Interviewer: The target is a DUF6194 domain-containing protein from Actinomycetes.

Target sequence: MSIDRDDDADNGTDAGTTDPAMDRIVRTVRGFDGALVTIPGPGSAAPEVAWGDAFFTYAPDGRAPGHTQPYATIVTKNYPGDTASDLDRPGRLRVNIHVGRTAFRELTGAEPDRPDPATDHAAADTITPHPVYGAQSWIAVVNPGERTLATVLRLLGEAHEAARARHERRSTAGGHDER

Starting minibinder: MKRTITLEELIEEAGDLAVVLLMQVPDLVDPGGALSGEIDLDDLERELREILAAEGVDEDDEDNLIAVMYRRVVERR

A model of the two together, with the target as the first chain:
Amino acid sequence: MSIDRDDDADNGTDAGTTDPAMDRIVRTVRGFDGALVTIPGPGSAAPEVAWGDAFFTYAPDGRAPGHTQPYATIVTKNYPGDTASDLDRPGRLRVNIHVGRTAFRELTGAEPDRPDPATDHAAADTITPHPVYGAQSWIAVVNPGERTLATVLRLLGEAHEAARARHERRSTAGGHDER
Amino acid sequence: MKRTITLEELIEEAGDLAVVLLMQVPDLVDPGGALSGEIDLDDLERELREILAAEGVDEDDEDNLIAVMYRRVVERR
């Protein structure tokens, strides 16, 4: 009889036992045409520090990430040289997105090459420059929530389309970025 | 002349991009490698150059993270 109330399990239990924002982000990106989501685990070539993290690439043939930089990632713990977001605390993750210089300025109010030393890279649900790759027009959001999740999902779509456009220009032109 | 870089040092230089590289070129280090594992710098430079060539990316590109990593690896040699 109570099985009809398993909406409660969907609603509260799944949301409370894993990170529902990560699950939603991964599901959304998997819906993008040509996107590949890679989540390495034990037995993979990936180092252990990266197990459980997500890497989003444009890979229209569905193969493992070839010679392609990801357009977005989700990391769930500190990496060597990347500790400003305090990700070793339980339940913390950071979504990292390549947005390009124009969007970077609009989102952060700053130029990529002019970091603000007052930036709090550990603030949750807040768009900031990426603590390591801000100079390359990456932004970051720790634990996207009510303030940022909708924006994060939109930016992921834009980053995916930018990655597709770069791939298509290379394939069509047979050329280099300088074209 | 430095002949190797540890996995920890590579991740410190390249962040999670180092993970993507290792998944593409698993022979650079043992699977699931410990942060103390070592990568031959000549092999690493060669693989990065091959990636840049396959992608048509100039090694001087200021925004491409593979190009940034390549220049940092070359500077360590």
């Amino acid at each position: 009889m109570s099985i009809d109330r398993d909406d409660d399990a969907d609603n509260g239990t799944d949301a409370g036992t894993t990170d529902p924002a990560m699950d939603r982000i991964v599901r959304t990106v998997r819906g993008f045409d040509g996107a590949l989501v890679t989540i390495p685990g034990p037995g993979s070539a990936a180092p252990e520090v990266a197990w459980g993290d997500a890497f989003f690439t444009y890979a229209p043939d569905g193969r493992a990430p070839g010679h392609t930089q990801p357009y977005a990632t989700i990391v769930t713990k500190n990496y060597p040289g990347d500790t400003a977001s305090d990700l070793d605390r339980p339940g913390r993750l950071r979504v990292n997105i390549h947005v390009g210089r124009t969007a970077f300025r609009e989102l952060t109010g700053a130029e990529p090459d002019r970091p603000d030393p007052a930036t709090d890279h550990a603030a949750a649900d807040t768009i900031t420059p990426h603590p390591v790759y801000g100079a390359q027009s990456w932004i970051a959001v720790v634990n996207p929530g009510e303030r940022t999740l909708a924006t994060v999902l939109r930016l992921l779509g834009e980053a995916h389309e930018a990655a597709r456009a770069r791939h298509e220009r290379r394939s069509t032109a047979g050329g280099h970025d300088e074209r | 002349m430095k002949r190797t870089i540890t996995l920890e040092e590579l991740i410190e230089e390249a962040g999670d991009l180092a993970v993507v590289l290792l998944m593409q070129v698993p022979d650079l280090v043992d699977p699931g490698g410990a942060l103390s594992g070592e990568i031959d710098l000549d092999d690493l430079e060669r693989e990065l150059r091959e990636i840049l060539a396959a992608e048509g990316v100039d090694e001087d590109d200021e925004d491409n993270l593979i190009a940034v990593m390549y220049r940092r690896v070359v500077e360590r040699r």

Designer: All structures and binding outcomes here are computational estimates, and none has been measured.

Interviewer: What comes of proline in place of Val19 and valine in place of Leu22, in the binder's second helix?

Designer: The pair is predicted to diminish binding. Both positions still touch the target's Pro47, but binder Leu35 loses target Pro80. Proline lacks a backbone amide hydrogen and may unsettle the helix.

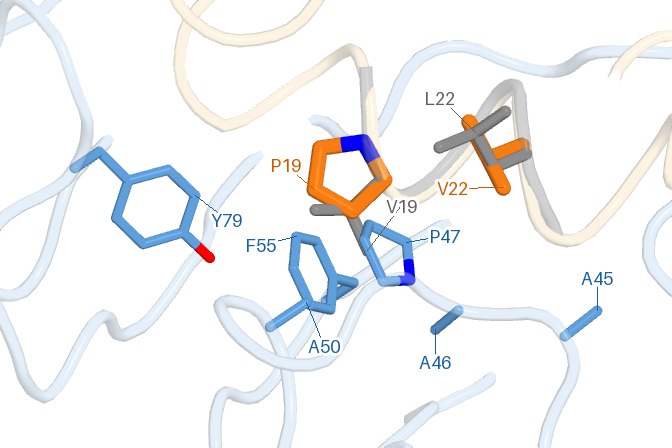
Proline in place of Val19 and valine in place of Leu22 (old gray, new orange), with target Pro47 and Phe55 (blue). In every panel, a dashed line is a polar contact in that particular model; the text counts only contacts that most of the models share.

Interviewer: And serine in place of Val20, with serine in place of loop residue Asn64?

Designer: Predicted affinity is higher, and this becomes the parent sequence. Ser20 keeps valine's contacts with target Phe55 and Pro70, while binder Leu17 gains target Pro70 and Trp138. A smaller side chain may let the helix settle closer, though neither mutation is tested alone.

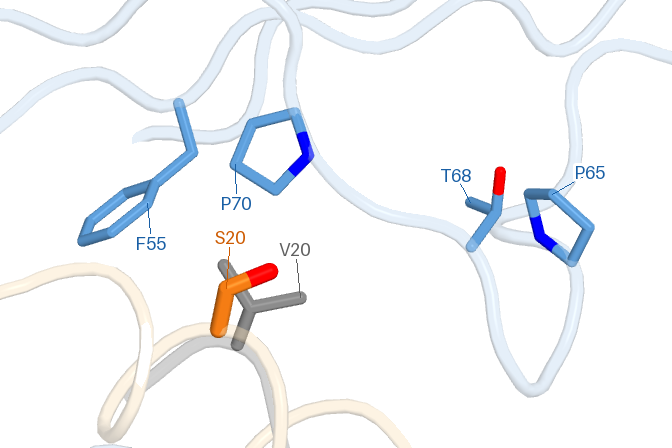
Serine in place of Val20, near target Phe55 and Pro70.

Interviewer: What about methionine in place of Ser20 and histidine in place of Gln24?

Designer: That variant is predicted to bind more weakly. Methionine adds a contact with target Pro65, but histidine loses glutamine's hydrogen bonds to the target backbone at His67 and Thr68, which probably matter more.

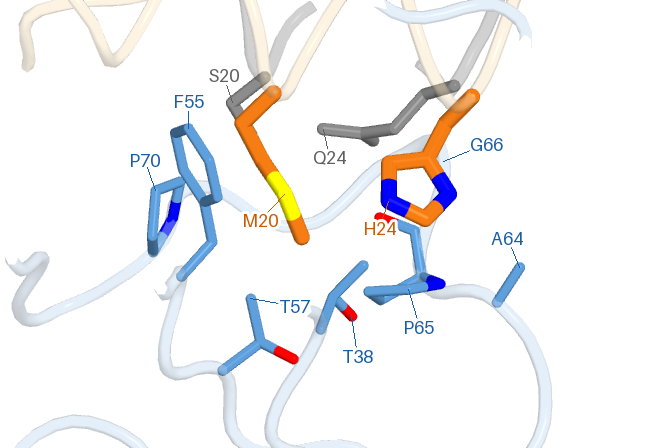
Methionine in place of Ser20 and histidine in place of Gln24, near target Phe55 and Pro65.

Interviewer: Valine in place of Gln24, plus valine in place of Glu55 in the third helix?

Designer: Predicted affinity is far lower. Both original residues hydrogen-bond to the backbone of the target's His67 to Gln69 loop. The valines still touch that region, but their side chains cannot satisfy its polar groups.

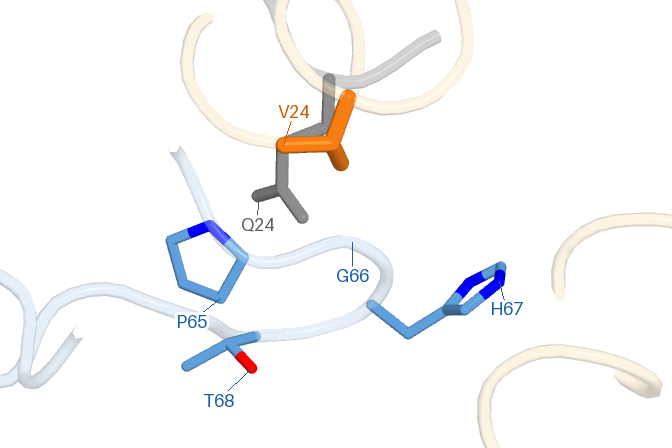
Valine in place of Gln24, near target Gly66 and His67.

Interviewer: How do phenylalanine in place of Val19 and isoleucine in place of Glu55 fare?

Designer: They are expected to reduce affinity sharply. The ring reaches target Val49 and Tyr79, but binder Asp16 loses target Phe55 and Thr73, suggesting crowding. Isoleucine also forfeits the hydrogen bond to target Gln69.

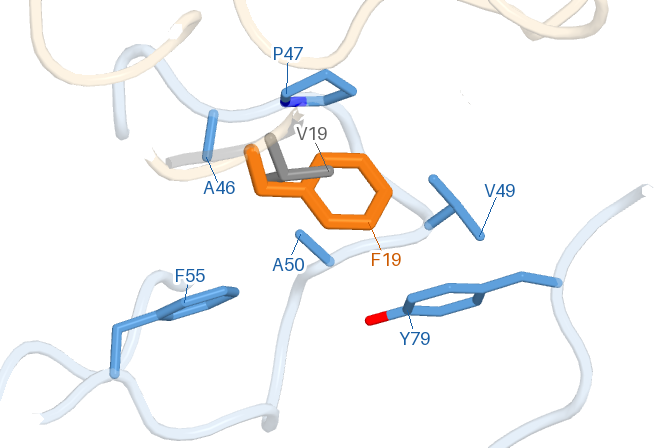
Phenylalanine in place of Val19, near target Val49, Phe55 and Tyr79.

Interviewer: And lysine in place of Ala14, with tryptophan in place of Gly56?

Designer: The calculation strongly disfavors them. Lys14 makes a backbone hydrogen bond to target Tyr133 and Trp56 rests against target Arg170 and Ala173, while binder Asp16 loses its packing against target Thr73. That hardly explains the size of the drop; perhaps the binder's loop needs glycine's flexibility.

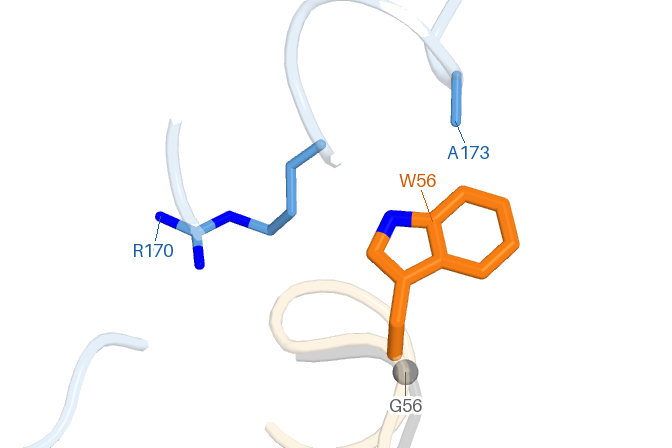
Tryptophan in place of Gly56, near target Arg170 and Ala173.

Interviewer: What happens with valine in place of Leu17 and histidine in place of Glu55?

Designer: They are predicted to diminish binding. The shorter valine keeps target Tyr133 but loses Pro70 and Trp138. Histidine bonds to the target backbone at His67 instead of Gln69. Either change could be responsible.

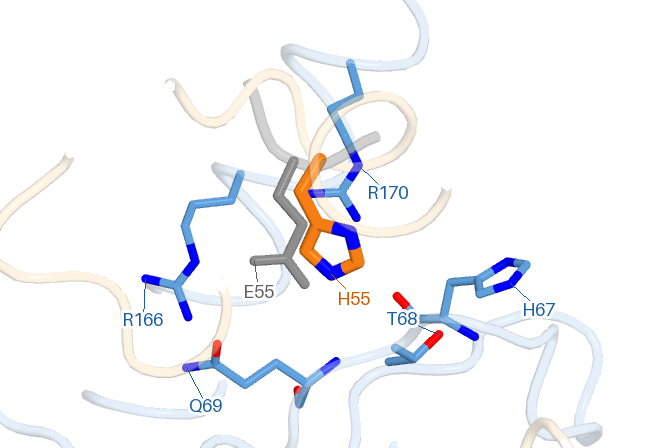
Histidine in place of Glu55, near target His67, Thr68 and Arg170.

Interviewer: What about just valine in place of Ile11, in the first helix?

Designer: Predicted affinity is lower. Both side chains touch target Tyr79 and Pro80, but valine, one carbon smaller, probably covers those rings less fully.

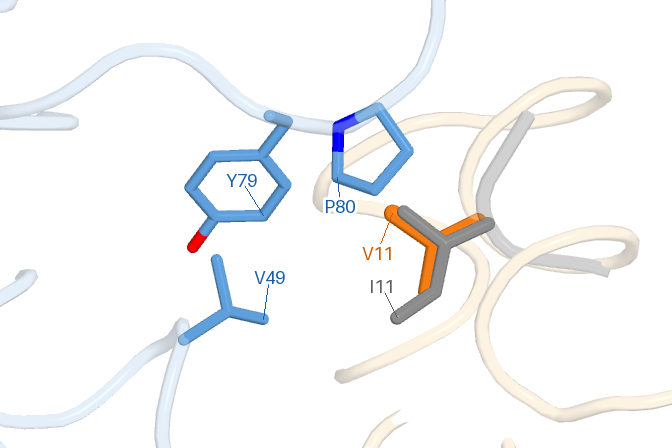
Valine in place of Ile11, near target Tyr79 and Pro80.

Interviewer: And valine in place of Ser20, with isoleucine in place of Gln24?

Designer: This variant is predicted to bind much more weakly. Valine retains target Phe55 and Pro70. Isoleucine lies against target His67 and Thr68 without glutamine's hydrogen bonds, suggesting that contact alone is insufficient there, although the restored valine may share the blame.

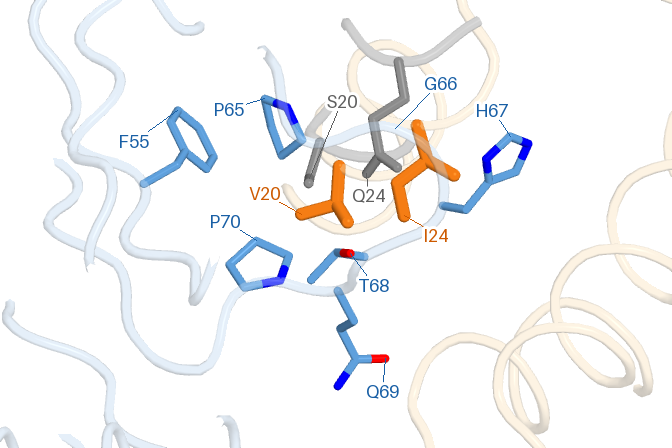
Valine in place of Ser20 and isoleucine in place of Gln24, near target Phe55, His67 and Thr68.

Interviewer: How does arginine in place of Glu12 do?

Designer: It is predicted to boost binding and joins the parent sequence. Either residue leans from the first helix onto target Pro80, so contacts don't explain the gain. A positive charge may better suit this acidic target.

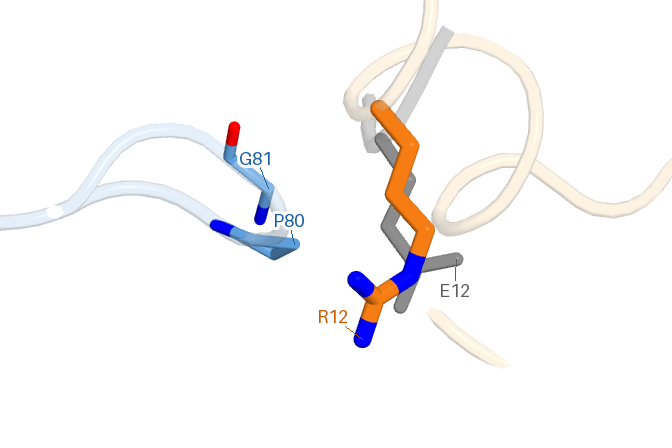
Arginine in place of Glu12, near target Pro80 and Gly81.

Interviewer: Phenylalanine in place of Ala14, together with methionine in place of Leu17?

Designer: The pair is expected to enhance affinity, and both are carried forward. Position 14 still only grazes target Tyr133, and position 17 keeps target Pro70, Tyr133 and Trp138. Flexible methionine may fit those rings better, but this trial cannot apportion credit.

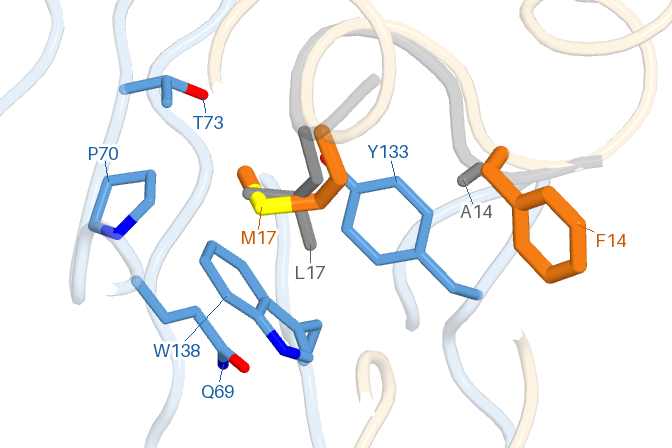
Phenylalanine in place of Ala14 and methionine in place of Leu17, near target Tyr133 and Trp138.

Interviewer: What of valine in place of Met17 and alanine in place of Met23?

Designer: The calculation disfavors them. Valine keeps the same partners, but where Met23 spans target Thr38, Pro40, Ala46 and Phe55, alanine reaches only Ala46. That likely leaves a largely nonpolar patch uncovered.

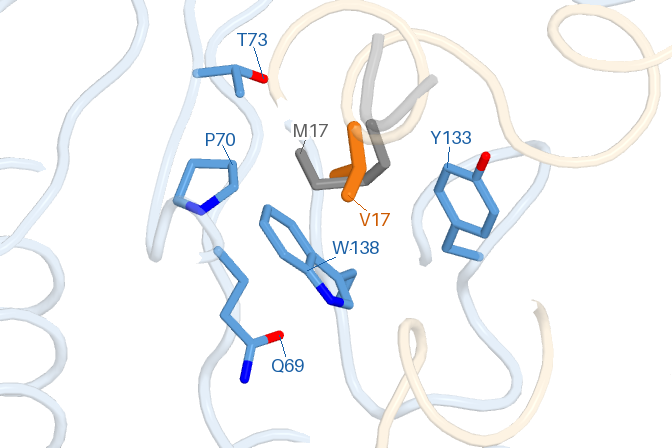
Valine in place of Met17, near target Pro70, Tyr133 and Trp138.

Interviewer: And threonine in place of Asp63, with phenylalanine in place of Leu65 in the fourth helix?

Designer: Predicted affinity is lower. Phenylalanine keeps target Tyr133 and adds Gln136, but threonine gives up aspartate's glancing contact with target Arg101, possibly removing a charge attraction.

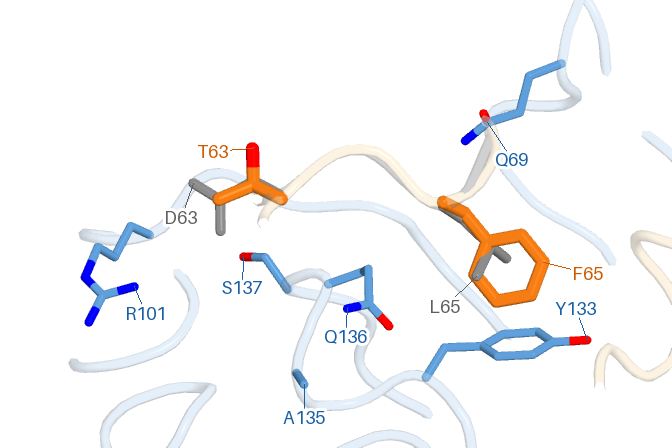
Threonine in place of Asp63 and phenylalanine in place of Leu65, near target Arg101, Tyr133 and Gln136.

Interviewer: How about valine in place of Met23 and aspartate in place of Pro26?

Designer: They are expected to reduce affinity. Valine, like alanine, reaches only target Ala46, again suggesting that length matters. In the following binder loop, aspartate loses proline's contact with target Ala45.

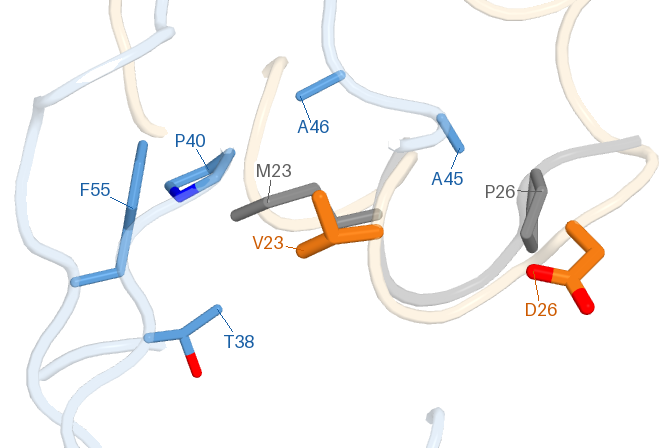
Valine in place of Met23 and aspartate in place of Pro26, near target Ala45 and Ala46.

Interviewer: Methionine in place of Ala54, in the third helix?

Designer: Predicted affinity is about the same, so the parent sequence stands. Both residues touch target His67 and bond through the backbone to target Arg170; the longer side chain finds no new partner.

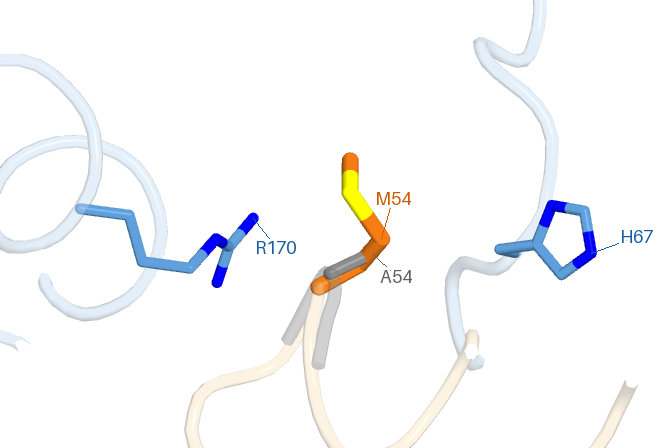
Methionine in place of Ala54, near target His67 and Arg170.

Interviewer: What follows from valine in place of Arg12 and tryptophan in place of Asp16?

Designer: The variant is predicted to bind more weakly. Tryptophan adds contacts with target Pro70 and Trp138 but sacrifices aspartate's hydrogen bonds to target Thr73 and Tyr133. Valine keeps target Pro80 but removes the positive charge. Both losses may contribute.

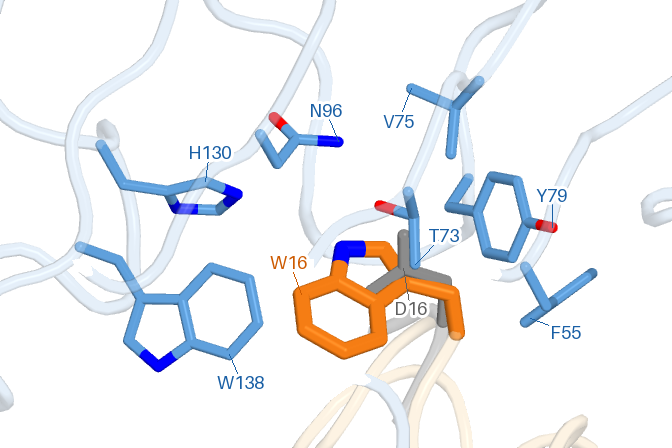
Tryptophan in place of Asp16, near target Phe55, Thr73 and Trp138.

Interviewer: And threonine in place of Glu47, with leucine in place of Ala53?

Designer: Predicted binding is essentially unchanged, and neither is kept. Threonine loses a hydrogen bond to target His67, apparently a dispensable one, while leucine makes no lasting contact where alanine brushes target Arg170.

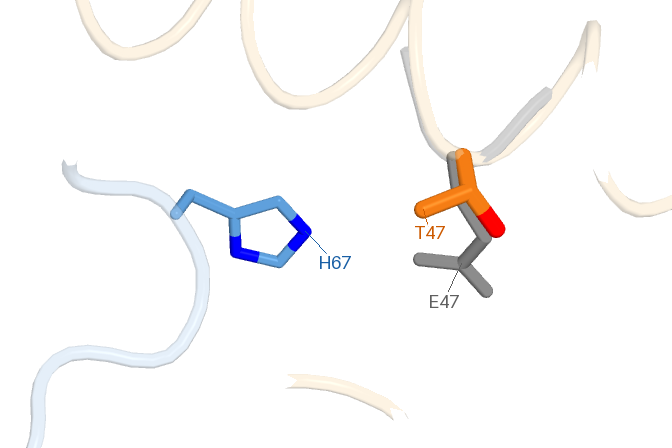
Threonine in place of Glu47, near target His67.

Interviewer: What about tyrosine in place of Glu50?

Designer: The calculation shows no clear preference, so glutamate stays. Both rest against target His67 from the third helix, and the ring seems to add little.

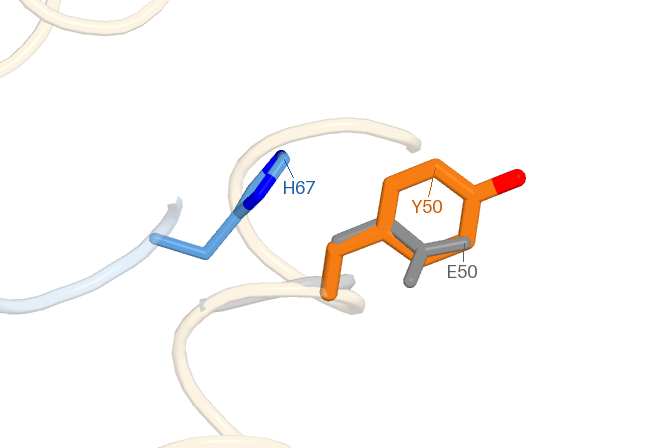
Tyrosine in place of Glu50, near target His67.

Interviewer: Which design ranks highest overall?

Designer: The one carrying Arg12, Phe14, Met17, Ser20 and Ser64. It is predicted to bind far more tightly than the start, with a confidently modelled interface.

Its sequence: MKRTITLEELIREFGDMAVSLLMQVPDLVDPGGALSGEIDLDDLERELREILAAEGVDEDDEDSLIAVMYRRVVERR

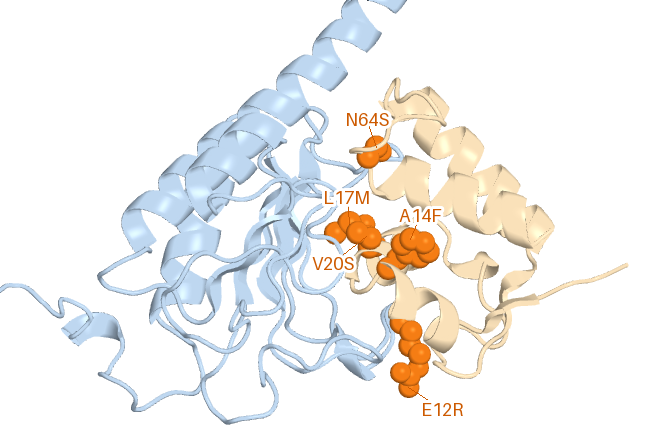
The final complex, with the target pale blue, the binder pale orange and side chains that differ from the start as orange spheres.

Interviewer: What does this target want from a binder?

Designer: The predictions favor a second helix that mixes nonpolar packing with well-placed hydrogen bonds. Binder Met17 meets target Pro70, Tyr133 and Trp138, while the binder's compact Val19, small Ser20 and long Met23 surround target Phe55. Binder Asp16 bonds to target Thr73 and Tyr133, and binder Gln24, joined by Glu55 from the third helix, supplies polar partners for the target's His67 to Gln69 loop. Beside target Pro80, single mutations support isoleucine at binder position 11 and arginine at 12.

Binder positions 47, 50, 53 and 54 tolerate the substitutions tried. The predictions discourage nonpolar replacements at 16, 24 and 55, short side chains at 17 and 23, and proline or a bulky ring at 19, though those lessons rest on paired mutations.